Antibody Fv substitutions against the ribosome-associated translation inhibitor RaiA

The target was RaiA from a Lentisphaerota bacterium: MPIDVTVRHAVVSSALQKYVRTAAAEMLEEFPSAIHIHVVLDVAEHGRKKSAEVIVRVKRHGTKEATATADNWRLAVDEAFDRLERQLRKLQEREEVRRR

The starting binder was an antibody Fv with these heavy-chain and light-chain variable domains: VH: QVQLPESGPRLVKPSETLSLTCSVSGESINRETYIWTWIRQHPGKGLEWIGNIYVGGLTYYSPSLKTRLTISIDTSKNQFYLRLNSATAADTAVYYCARIVERYRPYSGLLYKMDVWGQGTTVTVSS VL: DIVMTQSPLSLPVTPGEPASISCRSSQSLLADVGTTFLDWYLQKPGQSPQLLIYLVSNRLSGVPDRFSGSGSGTYFTLKISRVEAEDVGVYYCMQSIQDSDTFGQGTKVEIK

This is the structural model for those sequences.
């Protein structure tokens, strides 16, 4: 499957897993060169901080990744995907300019 | 215009496998943000969710049907399928397929809507 | 596992009058991601179900504005401000917060 979600040291809701999977699915649709996404959900500070790491495999460019830590799962996930999206957009823009 | 016609045998004998096909027309089934769904309705009764499949093959099944149920997808044919083993008269129903659209909306949550339904196909399980 | 209970199960109406249908869930439908997973469907006589309202209060494109949804947590309401003859049928609420979806029993709206 092109999307993997790993949960470490925590139990997460079904809704959060859907949220993460849907965010990954949209990234695959928006960036055709992205071929696999792995999301790792973890905790720190005795469960008080939530961590999301998003790892994407990109054709001809290897692996790109971003991590965010926040007080709640949604914020950590949103920040991690936002950071990775910015990386992928910059890569996509360089590819478009290079081909011109 | 997206349409989801259901097809398959209208009459199934007890103990046999109930097999249905949902053919997706007007769009590609091969979208990571779509969920493909089976729902049934027994005569004179309400709606019962059967199960979901993502294009990648991830499935979720109703606990009451899980041991007899297989949902599968074939992107090359733009179809997904329902197989329900060991049919009984209790499986007599109208069967619908449907599409769920999911969208990621940072700070707003998840967009989720089951917005397209098939017309339904009646399956009778009897001798 | 989430039980969805609708009230009333039968709702006779006069055209032009308001109608209200309630739906109660055995658990909160507000997810930790901020989404409340409650939808409303209408099944007109002889037709397949159609989505009216998704995620509590969002009207699907083409649904008249006389339909409105509200609620939170475990209690939700669908209102029709002025019922028309074409609004007859069975209305269902549905939850999708977990791995298995559940419909309410349905509310049959019919003309008196």
């Amino acid at each position: 499957m092109p999307i993997d979600v790993t949960v470490r040291h925590a139990v997460v809701s079904s809704a959060l897993q859907k949220y993460v999977r849907t965010a990954a699915a949209e990234m695959l649709e928006e960036f055709p060169s992205a071929i696999h996404i792995h999301v790792v959900l973890d905790v720190a500070e005795h469960g008080r901080k939530k961590s999301a790491e998003v790892i994407v495999r990109v054709k001809r460019h290897g692996t790109k990744e971003a991590t965010a830590t926040a007080d709640n799962w949604r914020l950590a996930v949103d920040e991690a995907f936002d950071r990775l999206e910015r990386q992928l957009r910059k890569l996509q823009e360089r590819e478009e300019v290079r081909r011109r | 215009q997206v349409q989801l016609p259901e097809s398959g045998p209208r009459l199934v004998k007890p103990s046999e496998t109930l097999s249905l096909t949902c053919s997706v027309s007007g769009e590609s089934i091969n979208r990571e943000t779509y969920i493909w769904t089976w729902i049934r309705q027994h005569p004179g009764k309400g709606l019962e969710w059967i199960g979901n499949i993502y294009v990648g093959g991830l499935t979720y099944y109703s606990p009451s049907l899980k041991t007899r149920l297989t949902i599968s997808i074939d992107t090359s044919k733009n179809q997904f399928y329902l197989r329900l083993n060991s049919a009984t008269a209790a499986d007599t129903a109208v069967y619908y397929c449907a599409r769920i659209v999911e969208r990621y909306r940072p700070y707003s949550g998840l967009l989720y809507k089951m917005d397209v339904w098939g017309q339904g196909t009646t399956v009778t399980v009897s001798s | 596992d989430i039980v969805m209970t609708q009230s009333p199960l039968s709702l006779p109406v006069t055209p032009g009058e308001p109608a209200s249908i309630s739906c109660r869930s055995s658990q909160s439908l507000l997810a930790d991601v901020g989404t409340t997973f409650l939808d409303w469907y209408l099944q007109k006589p002889g037709q397949s179900p159609q989505l009216l309202i998704y995620l509590v209060s969002n009207r699907l494109s083409g649904v008249p504005d006389r339909f409105s949804g509200s609620g939170s947590g475990t209690y939700f309401t669908l209102k029709i401000s002025r019922v028309e003859a074409e609004d007859v049928g069975v209305y269902y609420c549905m939850q999708s917060i977990q791995d298995s979806d559940t419909f309410g029993q349905g509310t049959k709206v019919e003309i008196k």

Residues were numbered sequentially along each chain, not by an antibody convention. All complexes were modelled, so the structures and binding outcomes were computed rather than measured.

The site was a largely helical surface. The target's Tyr19, Thr22, Ala23 and Ala25 offered packing surface, with basic Lys18, Arg21 and Arg74 and acidic Glu26, Glu29 and Asp78 around them. The starting Fv met it with all three heavy-chain CDR loops and with light-chain CDR-L1 and CDR-L3. Each mutant was built on the best design so far, the current lead, and compared with it.

For binding to the target, heavy-chain S108G in CDR-H3 was predicted to be detrimental. Ser108 had only grazed the target's Arg74, and glycine made no lasting contact. So faint a contact hardly explained the drop, although glycine may have made the loop more flexible. The starting design remained the lead.

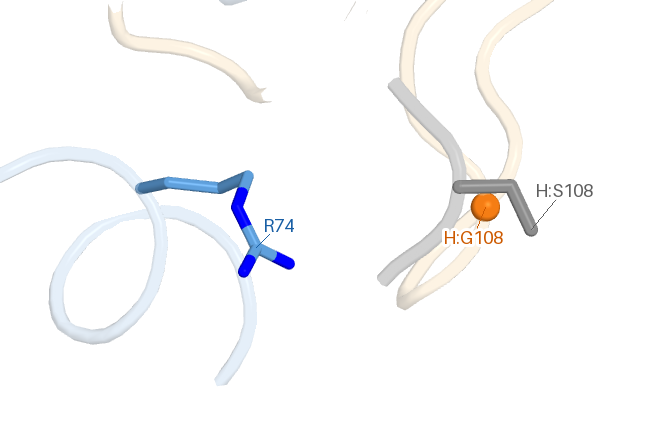
Heavy-chain S108G beside the target's Arg74, with the old side chain in gray, the new one in orange and target residues in blue. Throughout, dashed lines are the polar contacts of just the one model drawn; the text follows the consensus of the predictions, so the two can differ.

With heavy-chain Y112W, also in CDR-H3, modelled binding came out about equal to that of the current lead. Neither tyrosine nor tryptophan touched the target consistently, so the larger ring apparently had nothing to add. Tyr112 was kept.

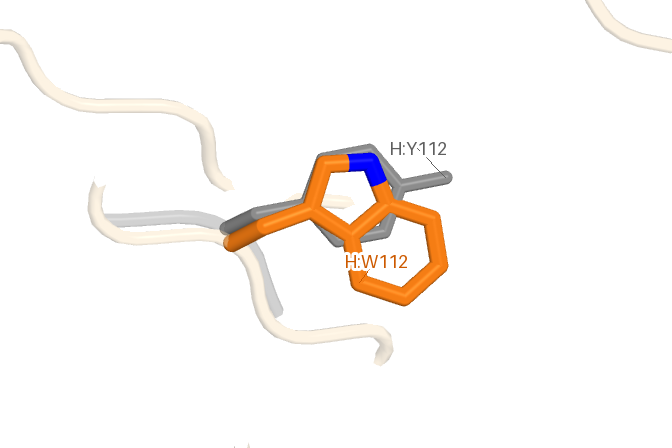
Heavy-chain Y112W, with no target residue near enough to be drawn.

When heavy-chain E32Y was made in CDR-H1, predicted affinity climbed. Glu32 had rested against the target's Ala25 alone. Tyrosine kept that contact, extended to Pro2 and Leu28 and made a backbone hydrogen bond to the target's Glu29. An aromatic ring probably suited this nonpolar patch better than a carboxylate, and it also removed a negative charge near an acidic stretch of helix. This mutant became the lead.

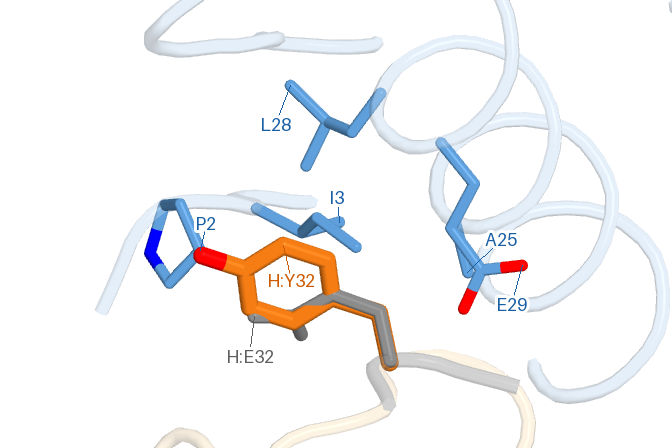
Heavy-chain E32Y with the target's Pro2, Ile3, Ala25, Leu28 and Glu29.

With heavy-chain Y107V and L110F both present in CDR-H3, the hold on the target was expected to loosen greatly. Tyr107 had lain against the target's Leu75 and Asp78, with a backbone hydrogen bond to the latter, while Leu110 had covered the target's Tyr19 and Thr22. The mutant could not be placed on the target with confidence, so its contacts were unknown. Valine may have given up too much surface, or phenylalanine may have crowded the helix, but the effects could not be separated. Both substitutions were dropped.

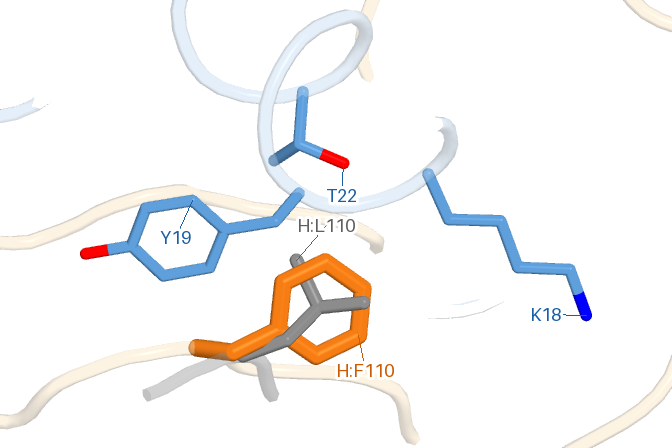
Heavy-chain L110F with the target's Lys18, Tyr19 and Thr22.

When heavy-chain Y60G was introduced into CDR-H2, computed binding stayed about the same. Tyr60 had just brushed the target's Arg21, and glycine had no steady contact. Removing a whole ring to so little effect suggested a peripheral position. The lead was unchanged.

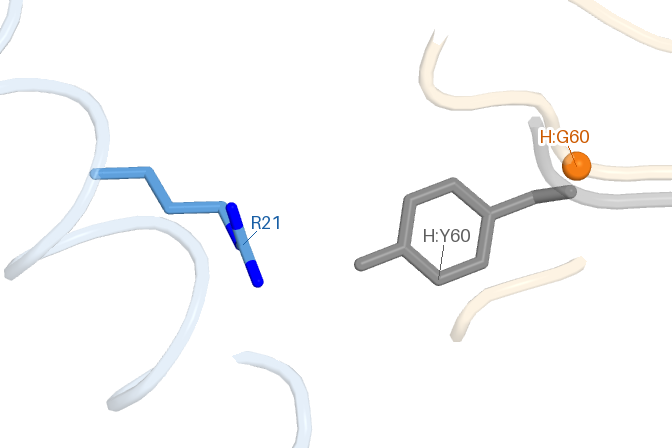
Heavy-chain Y60G near the target's Arg21.

As far as predicted binding went, heavy-chain G56F in the same loop was beneficial. Gly56 had scarcely reached the target's Met1, whereas phenylalanine settled against Met1, Pro2 and Ile3. The ring presumably buried nonpolar surface at the target's N-terminus, next to the patch covered by heavy-chain Tyr32. Elsewhere, heavy-chain Tyr32 and Glu102 gained packing on the target's Glu29 and Lys18, respectively. Light-chain Val33 lost the target's Ala15, and light-chain Gln98 lost its backbone hydrogen bond to the target's Lys18. G56F was carried forward with E32Y.

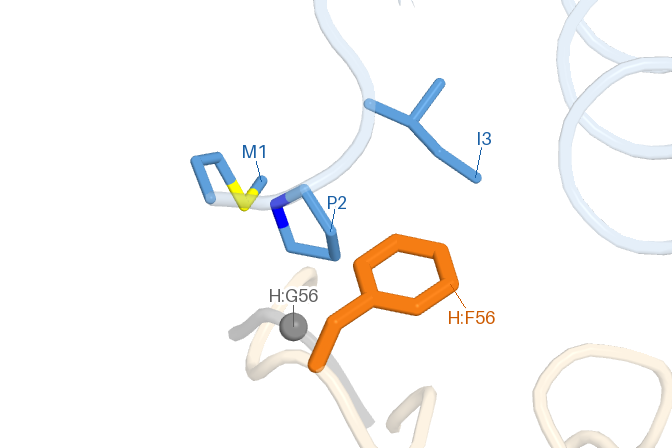
Heavy-chain G56F with the target's Met1, Pro2 and Ile3.

With heavy-chain Y104L in CDR-H3, modelled binding came out far weaker than for the current lead. Tyr104 had spanned the target's Tyr19, Thr22, Ala23 and Glu26 and hydrogen-bonded to Asp78 on another helix. Leucine retained the packing on Tyr19 and Thr22 and a backbone hydrogen bond to Glu26, but lost the rest. Heavy-chain Tyr107 also lost its bond to the target's Asp78, and heavy-chain Leu110 came away from the target's Lys18 and Thr22. Tyrosine's long ring and hydroxyl seemed to anchor the loop across both helices in a way leucine could not. It was retained.

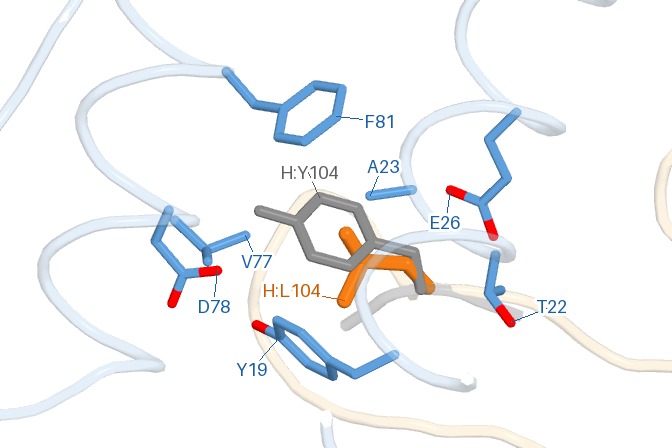
Heavy-chain Y104L among the target's Tyr19, Thr22, Ala23, Glu26, Asp78 and Phe81.

When light-chain V33D was made in CDR-L1, predicted affinity slipped. Val33 had sat against the target's Leu16 and Tyr19, with a backbone hydrogen bond to Arg74. Aspartate kept that bond and the Tyr19 contact, but traded Leu16 for packing on Arg74 without forming a salt bridge. A charged group was probably a poor match for this nonpolar spot, even with an arginine nearby. The substitution was set aside.

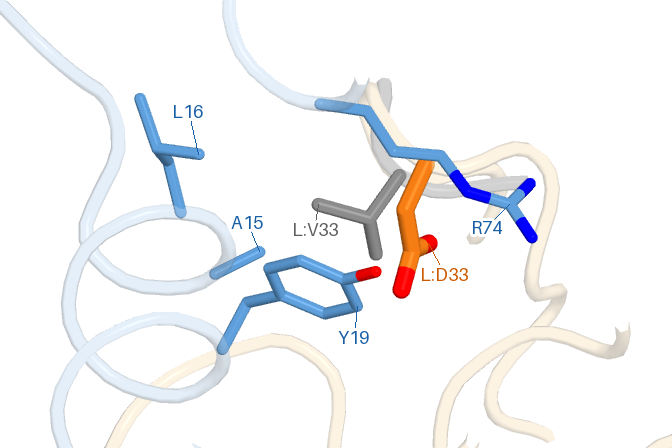
Light-chain V33D with the target's Ala15, Leu16, Tyr19 and Arg74.

With heavy-chain R105W present in CDR-H3, the binder was expected to keep about the same grip. Arginine and tryptophan each only skimmed the target's Tyr19, so neither the charge nor the ring appeared to matter much in this lead. Light-chain Val33 regained the target's Ala15 without evident benefit. Arg105 stayed.

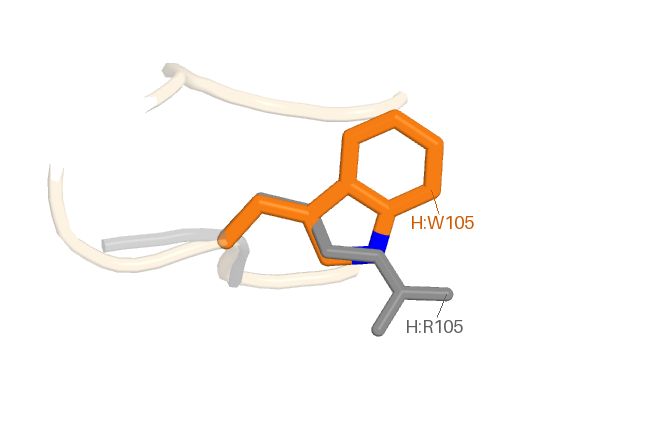
Heavy-chain R105W, with no target residue within drawing range.

When heavy-chain L58I in CDR-H2 and light-chain I97F in CDR-L3 were introduced together, computed binding weakened. Heavy-chain Ile58 kept leucine's packing on the target's Arg21 and added Met1. Light-chain Ile97 had lightly touched the target's Ser14 and Ala15, while phenylalanine found no stable contact. These small shifts did not clearly account for the result, and neither substitution could be singled out. Neither was kept.

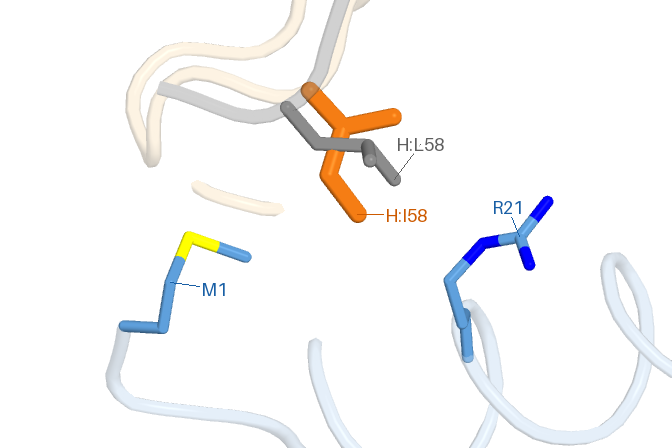
Heavy-chain L58I with the target's Met1 and Arg21.

For binding to the target, light-chain V33L was predicted to be strongly detrimental. Leucine preserved valine's packing on the target's Leu16 and Tyr19 and its backbone hydrogen bond to Arg74, and it also pressed against Arg74. The contacts alone did not explain so large a loss. Since aspartate had also reached Arg74 and fared worse, the spot may have required valine's compact, branched shape as well as its nonpolar character. Val33 remained in the lead.

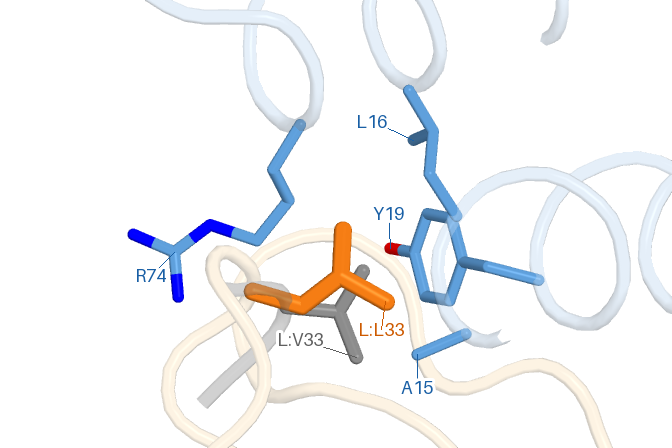
Light-chain V33L with the target's Ala15, Leu16, Tyr19 and Arg74.

With heavy-chain E102S and L111D together in CDR-H3, modelled binding came out stronger than for the current lead. Glu102 had hydrogen-bonded to the target's Thr22 and leaned on Lys18. Serine kept the hydrogen bond and packed on Thr22 instead. Position 111 had no steady contact as either leucine or aspartate.

Further along the loop, heavy-chain Arg105 gained a salt bridge to the target's Glu85, though it also approached the like-charged Arg89, and heavy-chain Pro106 met the target's Asp82. Heavy-chain Tyr104 and Leu110 lost packing on the target's Glu26 and Lys18, respectively. The pair may have helped by reseating the loop, but neither substitution could be credited alone. Both entered the lead.

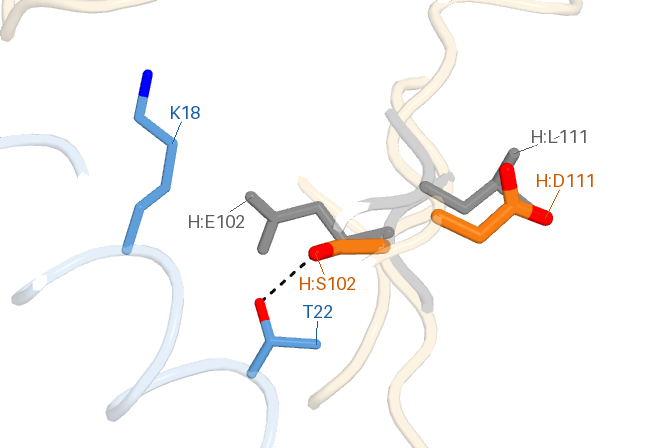
Heavy-chain E102S and L111D with the target's Lys18 and Thr22.

When heavy-chain R31W was made in CDR-H1, predicted affinity was preserved. Arginine's salt bridge to the target's Glu29 gave way to tryptophan packing on the same residue. Heavy-chain Thr33 and Tyr107 gained hydrogen bonds to the target's Glu29 and Glu79, respectively, while heavy-chain Arg105 and Pro106 lost their contacts with the target's Glu85 and Asp82. Gains and losses apparently balanced, and Arg31 was kept.

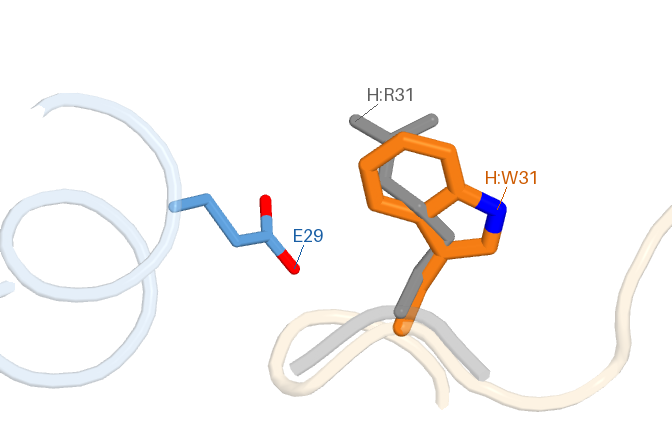
Heavy-chain R31W beside the target's Glu29.

With heavy-chain L58E and light-chain D99H in CDR-L3 both present, the hold on the target was expected to change little. Heavy-chain Glu58 replaced leucine's packing on the target's Arg21 with a salt bridge. Light-chain Asp99 had hydrogen-bonded to the target's Ser14, whereas histidine packed on Ser14 and bonded to Gln17. Each exchange may have been even, or one may have offset the other. The pair was not adopted.

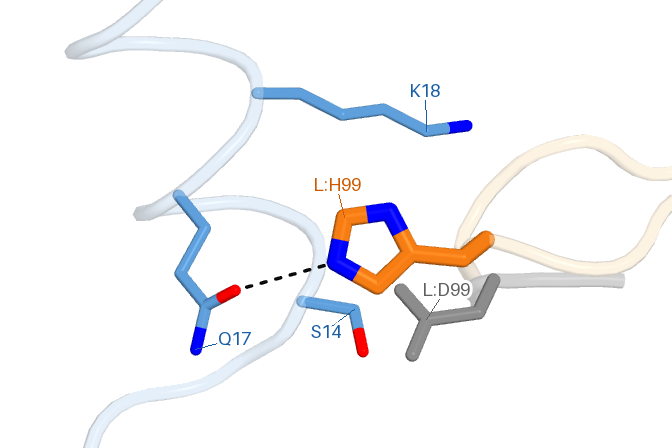
Light-chain D99H with the target's Ser14, Gln17 and Lys18.

When heavy-chain Y104P was introduced, computed binding weakened. Proline still covered the target's Tyr19, Thr22 and Ala23 and touched Glu26, but it lost the packing that tyrosine made on Phe81 in this lead, along with the hydrogen bonds to Glu26 and Asp78. Proline has neither a backbone NH nor a hydroxyl to donate. Like leucine, it failed to reach the target's Asp78, which supported the idea that bridging the helices mattered. Tyr104 was again retained.

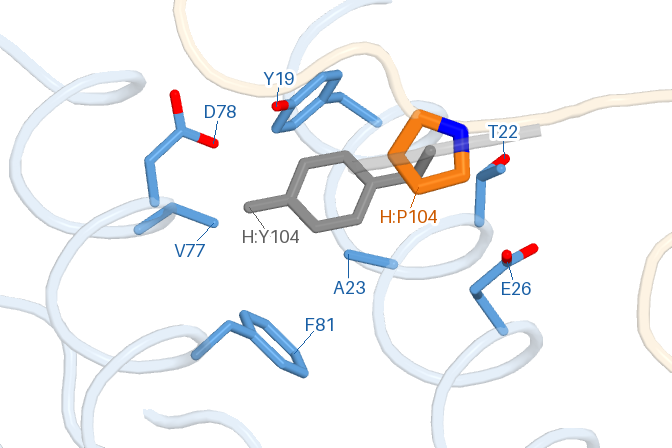
Heavy-chain Y104P among the target's Tyr19, Thr22, Ala23, Glu26, Asp78 and Phe81.

As far as predicted binding went, heavy-chain S102Q was neutral. Glutamine, like serine, both packed on and hydrogen-bonded to the target's Thr22, suggesting that small size was not essential here. Heavy-chain Tyr54 and Tyr60 gained hydrogen bonds to the target's Arg21, while heavy-chain Arg105 lost its salt bridge to the target's Glu85. The lead kept Ser102.

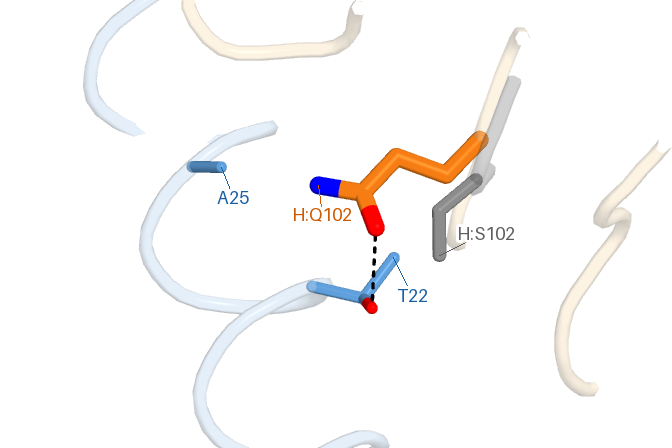
Heavy-chain S102Q with the target's Thr22 and Ala25.

With heavy-chain R103L in CDR-H3, modelled binding came out level with the current lead. Arg103 had formed a salt bridge with the target's Glu26, and leucine only glanced off Thr22 and Glu26. Heavy-chain Tyr104 and Leu110 recovered packing on the target's Glu26 and Lys18, perhaps compensating, although heavy-chain Arg105 and Pro106 again lost the target's Glu85 and Asp82. The salt bridge appeared dispensable, but leucine offered no gain and was not taken up.

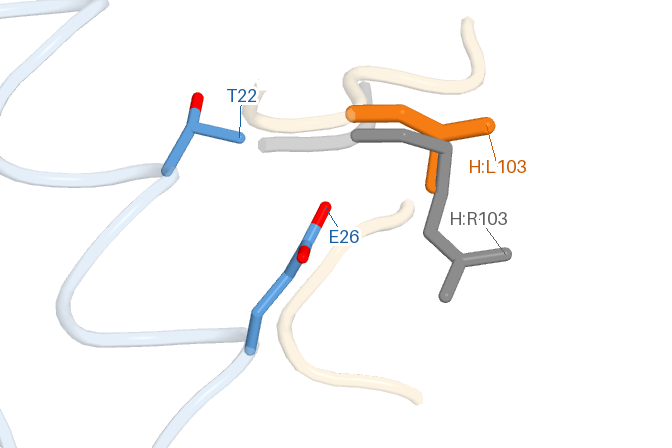
Heavy-chain R103L with the target's Thr22 and Glu26.

The best design overall carried heavy-chain E32Y, G56F, E102S and L111D with an unchanged light chain. It was predicted to bind far better than the starting Fv, through a confidently modelled interface.

Its sequences were: VH: QVQLPESGPRLVKPSETLSLTCSVSGESINRYTYIWTWIRQHPGKGLEWIGNIYVFGLTYYSPSLKTRLTISIDTSKNQFYLRLNSATAADTAVYYCARIVSRYRPYSGLDYKMDVWGQGTTVTVSS VL: DIVMTQSPLSLPVTPGEPASISCRSSQSLLADVGTTFLDWYLQKPGQSPQLLIYLVSNRLSGVPDRFSGSGSGTYFTLKISRVEAEDVGVYYCMQSIQDSDTFGQGTKVEIK

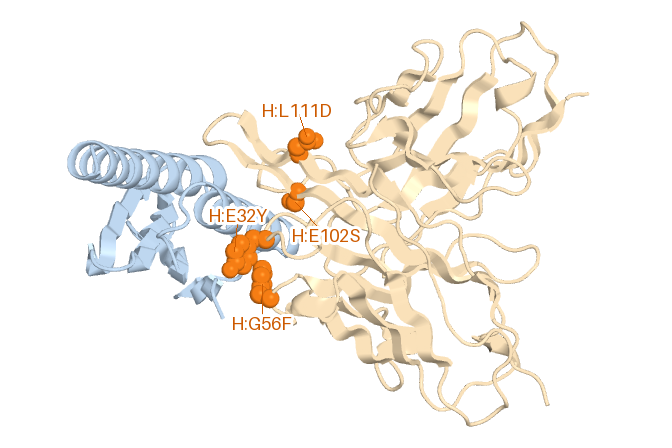
The whole final complex, with the target in pale blue, the binder in pale orange and side chains that differ from the start as orange spheres.

Overall, the predictions favored a tyrosine at heavy-chain 104, lying over the target's Tyr19, Thr22, Ala23 and Phe81 and hydrogen-bonding to Asp78, and a compact valine at light-chain 33 against the target's Leu16 and Tyr19. They rewarded aromatic rings at heavy-chain 32 and 56, covering the nonpolar surface formed by the target's Pro2, Ile3, Ala25 and Leu28. At heavy-chain 102 they favored a polar side chain bonding to the target's Thr22, either serine or glutamine, with the gain seen only in the company of heavy-chain Asp111. Individual salt bridges from heavy-chain Arg31, Arg103 and Arg105 to the target's glutamates appeared replaceable.

The predictions argued against leucine or proline at heavy-chain 104, aspartate or leucine at light-chain 33, and glycine at heavy-chain 108. They also disfavored heavy-chain L58I paired with light-chain I97F and, much more strongly, heavy-chain Y107V paired with L110F, which made Tyr107 and Leu110 the safer choices against the target's Asp78 and Tyr19.